The binder covered a patch of short strands and loops on bacteriophage lambda head decoration protein D from Comamonadaceae. Glycines left much of the backbone there accessible, among scattered hydrophobic side chains and a pair of acidic ones.

Target sequence: MSGVWEIGAALSQAQLQATIMAADAGSGSSRIRIYNTARPATIGTAHADAPQAEIVLAKPCASIVDGLLVLHPADEAGAMVLQQGLPRWGDWVSAAGAVLVRGDVTDTAHDGCWRVMGGLTPAGETSPLLYAGGLVVLGSTTLS

Starting sequence of the 93-residue helical minibinder: SDAEEERRLRRRLQRDLRRLARLVAAGDDERYVREAREVLQARGLPEKLLRALVNVLELPTRAAKEAMFRGAAEQVLEVARRKFRREGAARRQ

Predicted starting complex, target first:
């Protein structure tokens, strides 16, 4: 029983630009922190989990292409995987250290918010098994 | 065209990666490392990729090595594709 807004192109563009500015604000770079642990109940729920990998973004961290936010990893070779496991969820963390958005992780054949490459997805799973010392690469990731 | 050239380069790299996969399966570690370096250097690919390929050898079983290698090979292909496209865009400037 709730209405859903339909957002026009001009407002959508402005929101995407503000997202880029928020992510890039501060010294340093924003990043996608990938985790292979259970996702916390809400974005505000405290956790002490160590990231499985950190995918550092360039500055500017993204471009707006055809109304979509296209992220730009700083290192095209990918990020070092710190621990073995199936990535489950990830955070976009701003240059200032704020968690901006959180979403599920999948391989590029599934519909996760963060889609990654760097391993083979086991039968019955939706994300690739990553190994410590290997690399993870952010696939085509767009936000609207 | 750039699309045709990209496809040819990808197929050549895929053949090289299949050769490396056979070396992993055969347990020929010294040759695997030597040839992995040559494959990456011929294409100007980052040293970080070589480190990932060498790290395959640290896994305890042949099956794990082969699984990790297939993931690393996917990364090599993707990095090579991005490099080719970036250089193509630079030439058109």
């Amino acid at each position: 029983m709730s209405g859903v807004w339909e957002i026009g192109a001009a407002l959508s563009q402005a929101q995407l630009q503000a997202t880029i500015m928020a992510a890039d604000a501060g010294s340093g770079s924003s990043r996608i922190r990938i985790y292979n642990t259970a996702r916390p109940a809400t974005i505000g729920t405290a956790h002490a989990d160590a990231p499985q990998a950190e995918i550092v973004l360039a500055k500017p961290c993204a471009s707006i292409v055809d109304g979509l936010l296209v992220l730009h990893p700083a290192d095209e070779a990918g990020a070092m995987v710190l621990q073995q496991g199936l990535p489950r969820w990830g955070d976009w963390v701003s240059a200032a250290g704020a968690v901006l958005v959180r979403g599920d992780v999948t391989d590029t054949a599934h519909d996760g918010c963060w889609r990654v490459m760097g391993g083979l997805t086991p039968a019955g799973e939706t994300s690739p098994l990553l190994y410590a010392g290997g690399l993870v690469v952010l696939g085509s990731t767009t936000l609207s | 065209s750039d699309a045709e050239e990209e496809r040819r380069l990808r197929r050549r790299l895929q053949r090289d990666l299949r050769r490396l996969a056979r070396l992993v399966a055969a347990g020929d570690d010294e040759r695997y490392v030597r040839e992995a370096r040559e494959v990456l250097q011929a294409r100007g690919l980052p040293e970080k990729l070589l480190r990932a390929l060498v790290n395959v050898l640290e896994l305890p079983t042949r099956a794990a090595k082969e699984a990790m290698f297939r993931g690393a090979a996917e990364q090599v292909l993707e990095v090579a594709r991005r490099k080719f496209r970036r250089e193509g865009a630079a030439r058109r400037q």

Each trial introduced one mutation into the binder and compared the variant with the running best. All structures and effects were computed by modelling the complex, and none was confirmed by experiment.

Trial 1 introduced p.Ala64Glu in helix 4, and the variant was predicted to bind far more tightly. The starting design had no reliable placement on the target, whereas the variant settled with Glu64 just grazing target Tyr131. So slight a contact did not explain so large a gain. The variant became the running best.

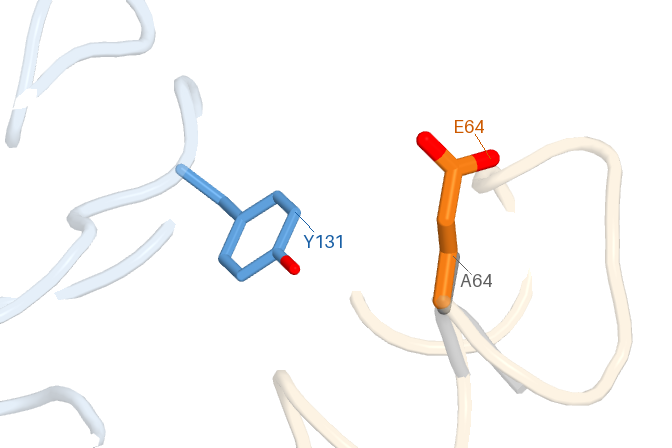
The p.Ala64Glu site beside target Tyr131, with the old side chain in gray, the new one in orange and the target in blue. Throughout, dashed lines are the polar contacts of just the one model drawn; only those that persist from model to model count as bonds in the text.

In trial 2, p.Arg86Leu in helix 4 gave a design predicted to bind far more weakly. Arg86 had formed a salt bridge with target Glu76, while the shorter, uncharged leucine found no lasting partner. The charge pair appeared to anchor this end of the helix, and arginine was retained.

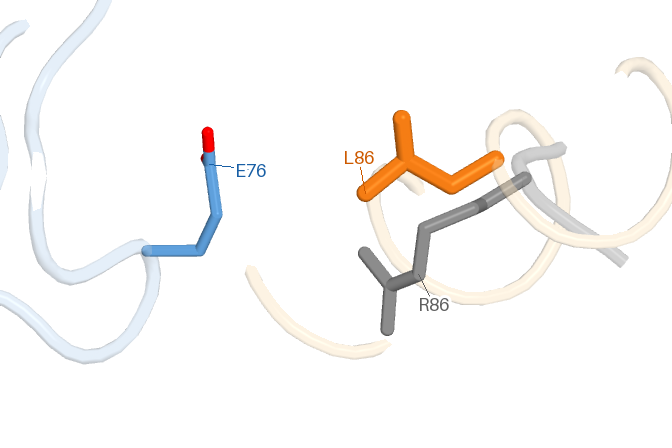
The p.Arg86Leu site with target Glu76.

Trial 3 placed p.Gln75Phe in the same helix, and the binder was predicted to bind much more weakly. Gln75 had rested against target Leu135 and Val137, but with phenylalanine the complex could no longer be modelled with confidence. Although those strand residues are hydrophobic, the space above them may have been too tight for a rigid ring. Glutamine stayed.

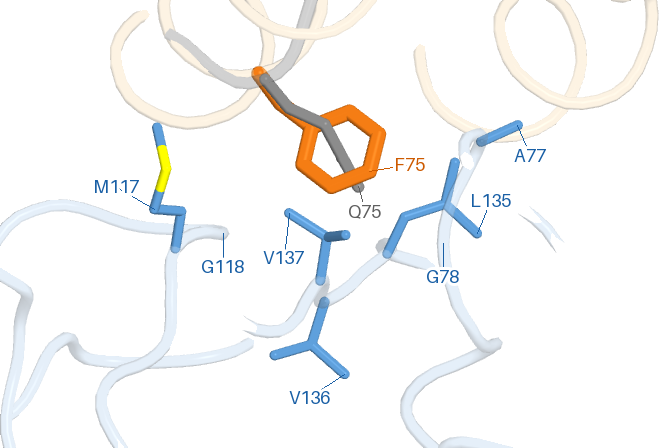
The p.Gln75Phe site among target Ala77, Met117, Leu135 and Val137.

With p.Leu59Gly, in a binder loop, the design of trial 4 was predicted to bind more weakly. Glycine lost the packing of Leu59 against target Tyr131. Binder Glu64 now packed against that tyrosine and hydrogen-bonded to it, and binder Asn55 moved its hydrogen bond from the backbone of target Gly133 to that of Ala132. In this background the adjustments apparently fell short, and leucine was kept.

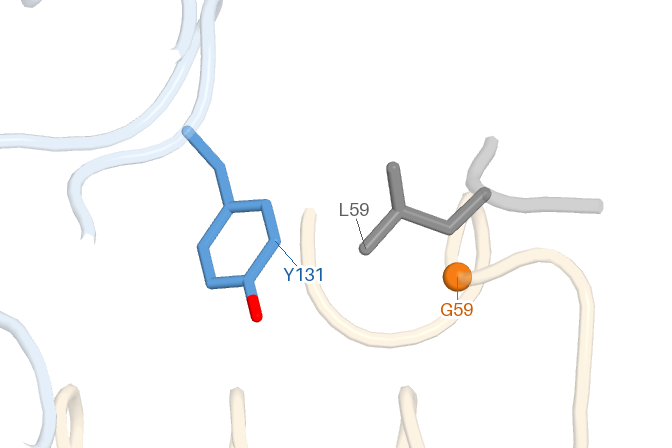
The p.Leu59Gly site with target Tyr131.

Trial 5, p.Ala72Gln in helix 4, yielded a variant predicted to bind far more tightly. Alanine had scarcely reached target Gly118. Glutamine hydrogen-bonded to the backbone of target Gly118 and Leu135 and lay against Gly134, which also gained a contact from binder Ala52. An amide can both donate and accept hydrogen bonds, which probably suited a site rich in exposed backbone. Gln72 joined Glu64 in the running best.

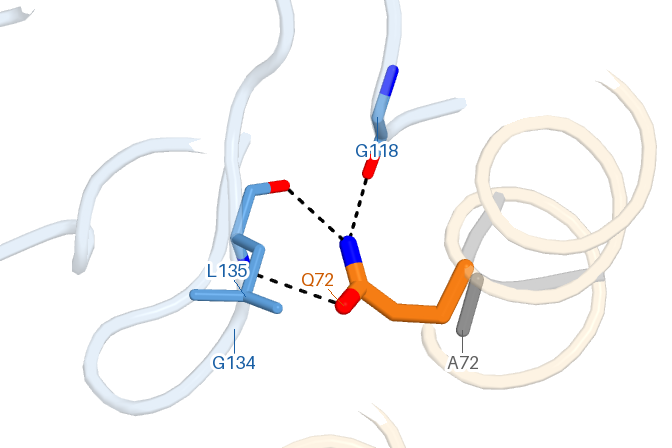
The p.Ala72Gln site with target Gly118, Gly134 and Leu135.

The loop mutation p.Leu59Trp, in trial 6, left the binder predicted to bind far more weakly. Leucine had leaned on target Tyr131, whereas the tryptophan variant had no dependable docked arrangement. The bulky indole may have crowded this spot, though no new contacts could be read to confirm it. The mutation was dropped.

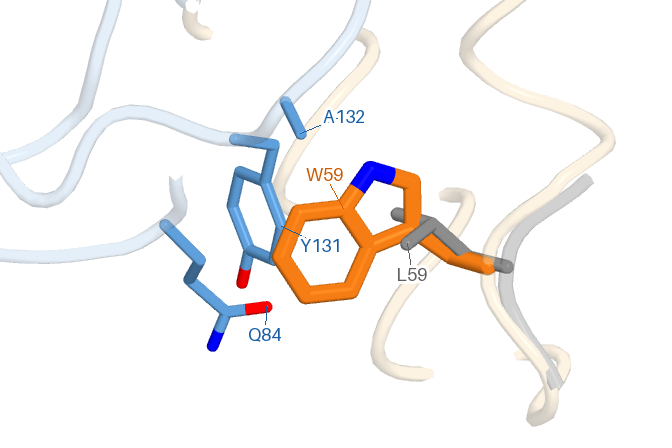
The p.Leu59Trp variant laid onto the earlier design's pose, near target Gln84, Tyr131 and Ala132.

In trial 7 the binder carried p.Gly71Ser in helix 4 and was predicted to bind more weakly. Gly71 had only brushed the target loop from Gly118 to Leu120. Serine hydrogen-bonded to the backbone of target Gly118 and met Gly119 and Tyr131, while binder Leu49 reached target Leu135. However, binder Arg70 lost its packing against target Leu120, suggesting that the side chain had disturbed the fit of helix to loop. Glycine remained.

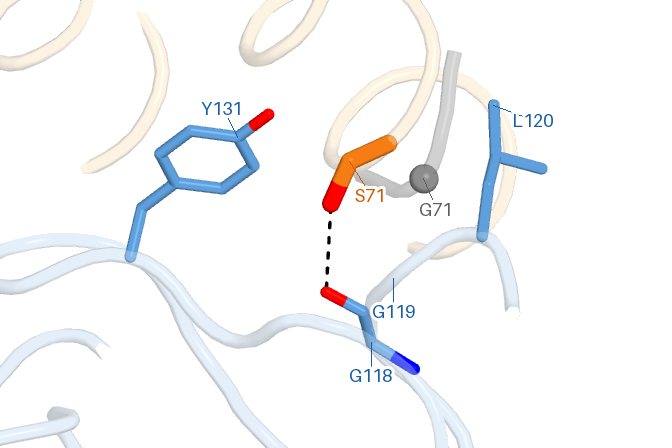
The p.Gly71Ser site with target Gly118, Gly119, Leu120 and Tyr131.

Trial 8 introduced p.Gln75Val, and this variant was predicted to bind more tightly. Valine gave up the glutamine's hydrogen bond to the backbone of target Ala77 but kept the packing against Leu135 and Val137. Taken with the phenylalanine result, this implied a preference for a side chain that was compact as well as nonpolar. Val75 was carried forward.

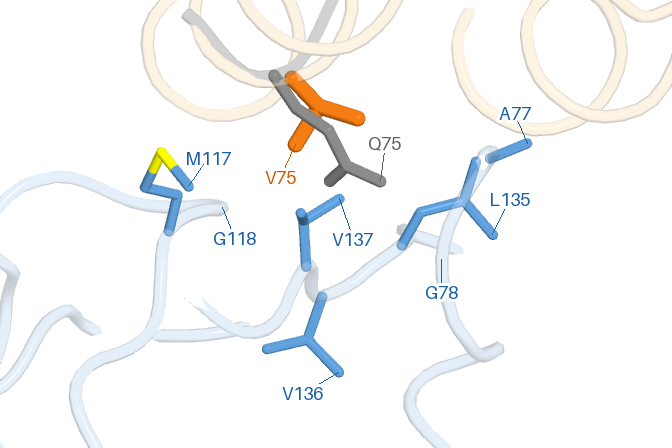
The p.Gln75Val site among target Ala77, Met117, Leu135 and Val137.

After p.Asn55Gly in helix 3, the design of trial 9 was predicted to bind about as tightly as the running best. Asn55 had touched target Gly133 and hydrogen-bonded to its backbone, and glycine kept neither interaction. That bond may have been worth little more than the bonds to water it replaced. The running best was unchanged.

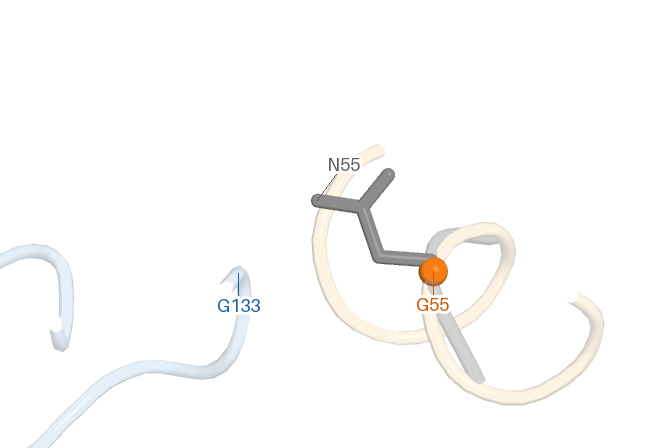
The p.Asn55Gly site with target Gly133.

Trial 10 tested p.Gly71Gln, which gave a binder predicted to bind more weakly. Where glycine had made only glancing contact, glutamine pressed against target Gly119, Leu120 and Tyr131, and binder Val75 reached target Gly118. As with serine, binder Arg70 parted from target Leu120. Both results suggested that room for close approach mattered more here than added contacts, and Gly71 was kept.

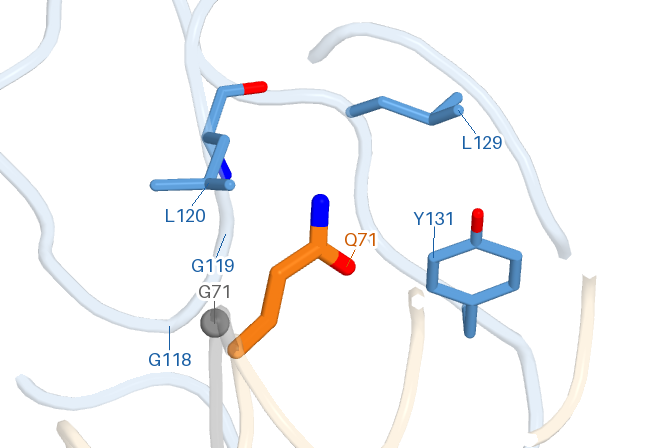
The p.Gly71Gln site with target Gly118, Gly119, Leu120 and Tyr131.

The p.Asn55Tyr variant of trial 11 was predicted to bind with much the same strength. Tyrosine preserved the packing against target Gly133 but not the hydrogen bond. Since neither removing nor enlarging the side chain made a clear difference, the position seemed permissive. Asparagine stayed.

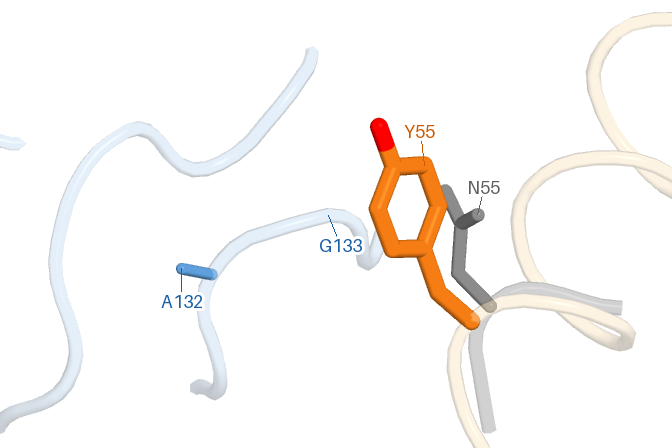
The p.Asn55Tyr site with target Ala132 and Gly133.

In trial 12, p.Gln72Arg produced a design predicted to bind far more weakly. The hydrogen bonds to target Gly118 and Leu135 disappeared, and arginine merely skimmed Tyr131, Gly133 and Gly134. Binder Glu74 gained packing against target Met117, while binder Asn55 lost its packing against target Gly133. Longer, charged and unable to accept hydrogen bonds, the arginine side chain apparently could not stand in for the amide, and it was not adopted.

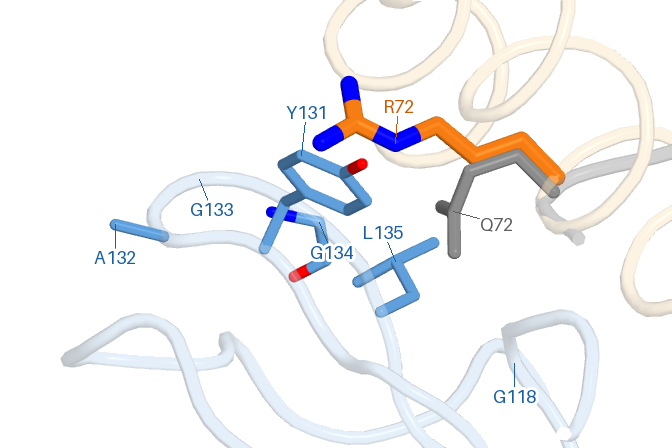
The p.Gln72Arg site with target Gly118 and the stretch from Tyr131 to Leu135.

With p.Gln72Tyr, the binder of trial 13 was predicted to bind much more weakly. Tyrosine lay against target Gly118 and Gly134 and still bonded to the Leu135 backbone, but no longer to that of Gly118. Packing was also lost between binder Asn55 and target Gly133, and between binder Val75 and target Leu135. The ring probably displaced its neighbours while supplying only part of the glutamine's bridge. Gln72 was retained.

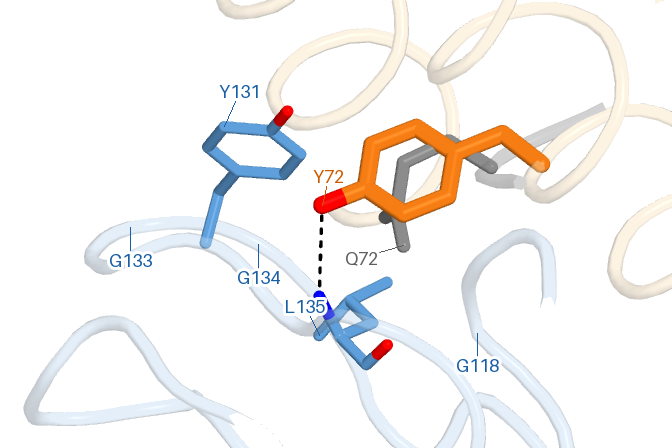
The p.Gln72Tyr site with target Gly118, Gly133, Gly134 and Leu135.

Trial 14 brought p.Lys48Asn into helix 3, and the variant was predicted to bind about as tightly as before. Lys48 had formed a salt bridge with target Asp75, bonded to the Gly78 backbone and lain against Asp75, Ala77 and Leu135. Asparagine kept the Ala77 contact and hydrogen-bonded to Asp75, while binder Val75 lost touch with target Leu135. A neutral polar partner for the aspartate seemed sufficient, but the running best kept lysine.

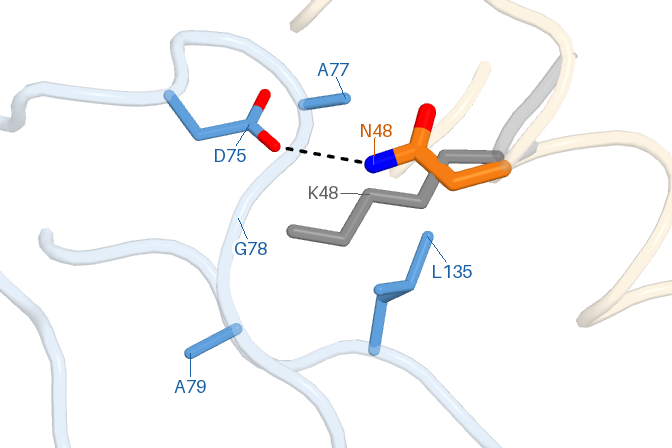
The p.Lys48Asn site with target Asp75, Ala77, Gly78 and Leu135.

The design of trial 15, bearing p.Glu78Ile in helix 4, was predicted to bind far more weakly. Glu78 had rested on target Met117, and the isoleucine variant could not be placed reliably. Isoleucine would ordinarily suit a methionine neighbour, so this contact did not account for the loss. Glutamate remained.

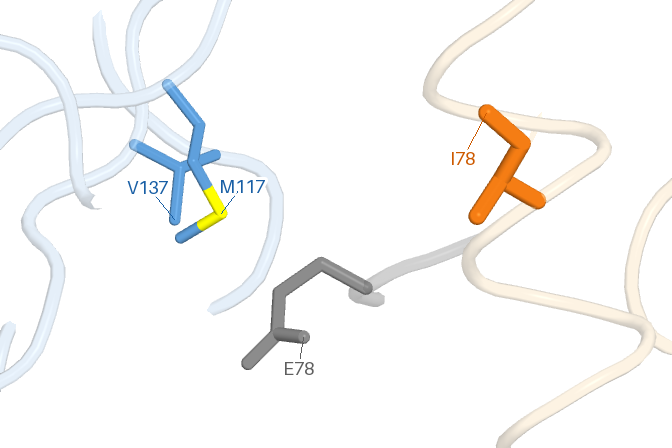
The p.Glu78Ile variant laid onto the earlier design's pose, near target Met117 and Val137.

Trial 16 repeated p.Leu59Gly, now alongside Gln72 and Val75, and the variant was predicted to bind about as tightly as the running best. Again the leucine's contact with target Tyr131 vanished, binder Glu64 engaged that ring, and binder Asn55 shifted its bond from target Gly133 to Ala132. Binder Pro46 also left target Ala77. The improved fit of helix 4 may have made the loop contact more dispensable than in trial 4. The mutation was not carried forward.

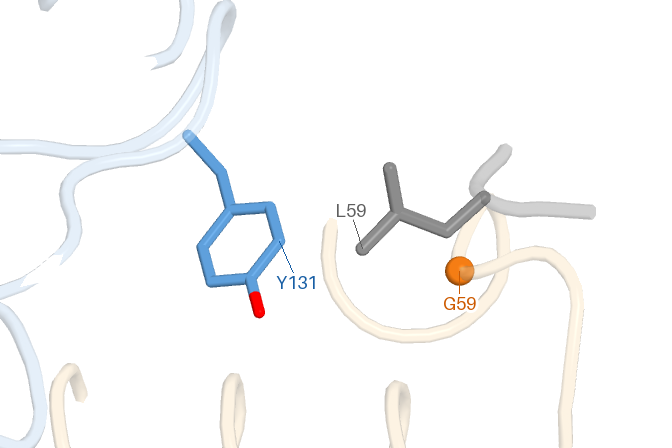
The p.Leu59Gly site in trial 16, with target Tyr131.

The best design overall came from trial 8. It combined p.Ala64Glu, p.Ala72Gln and p.Gln75Val, had a confidently modelled interface and was predicted to bind far more tightly than the start.

Its sequence: SDAEEERRLRRRLQRDLRRLARLVAAGDDERYVREAREVLQARGLPEKLLRALVNVLELPTRAEKEAMFRGQAEVVLEVARRKFRREGAARRQ

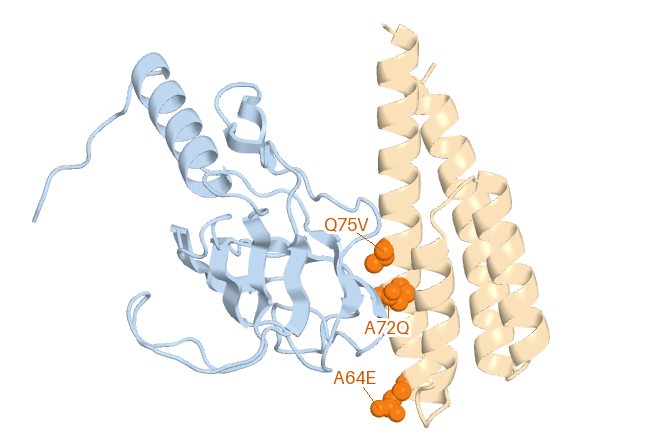
The whole final complex, with the target in pale blue, the binder in pale orange and the side chains that differ from the start as orange spheres.

Against this target, the predictions favored an interface carried by binder helix 4. Position 72 called for a glutamine bridging the backbone of target Gly118 and Leu135, position 75 for a compact nonpolar side chain over target Leu135 and Val137, and position 86 for an arginine paired with target Glu76. Glutamate was preferred at binder positions 64 and 78, for reasons the contacts left unclear. Positions 48 and 55 tolerated the replacements tried, and binder Leu59 could be reduced to glycine only in the later background. The predictions disfavored adding a side chain at 71, large rings at 59, 72 and 75, arginine at 72, and hydrophobic replacements for the charges at 78 and 86.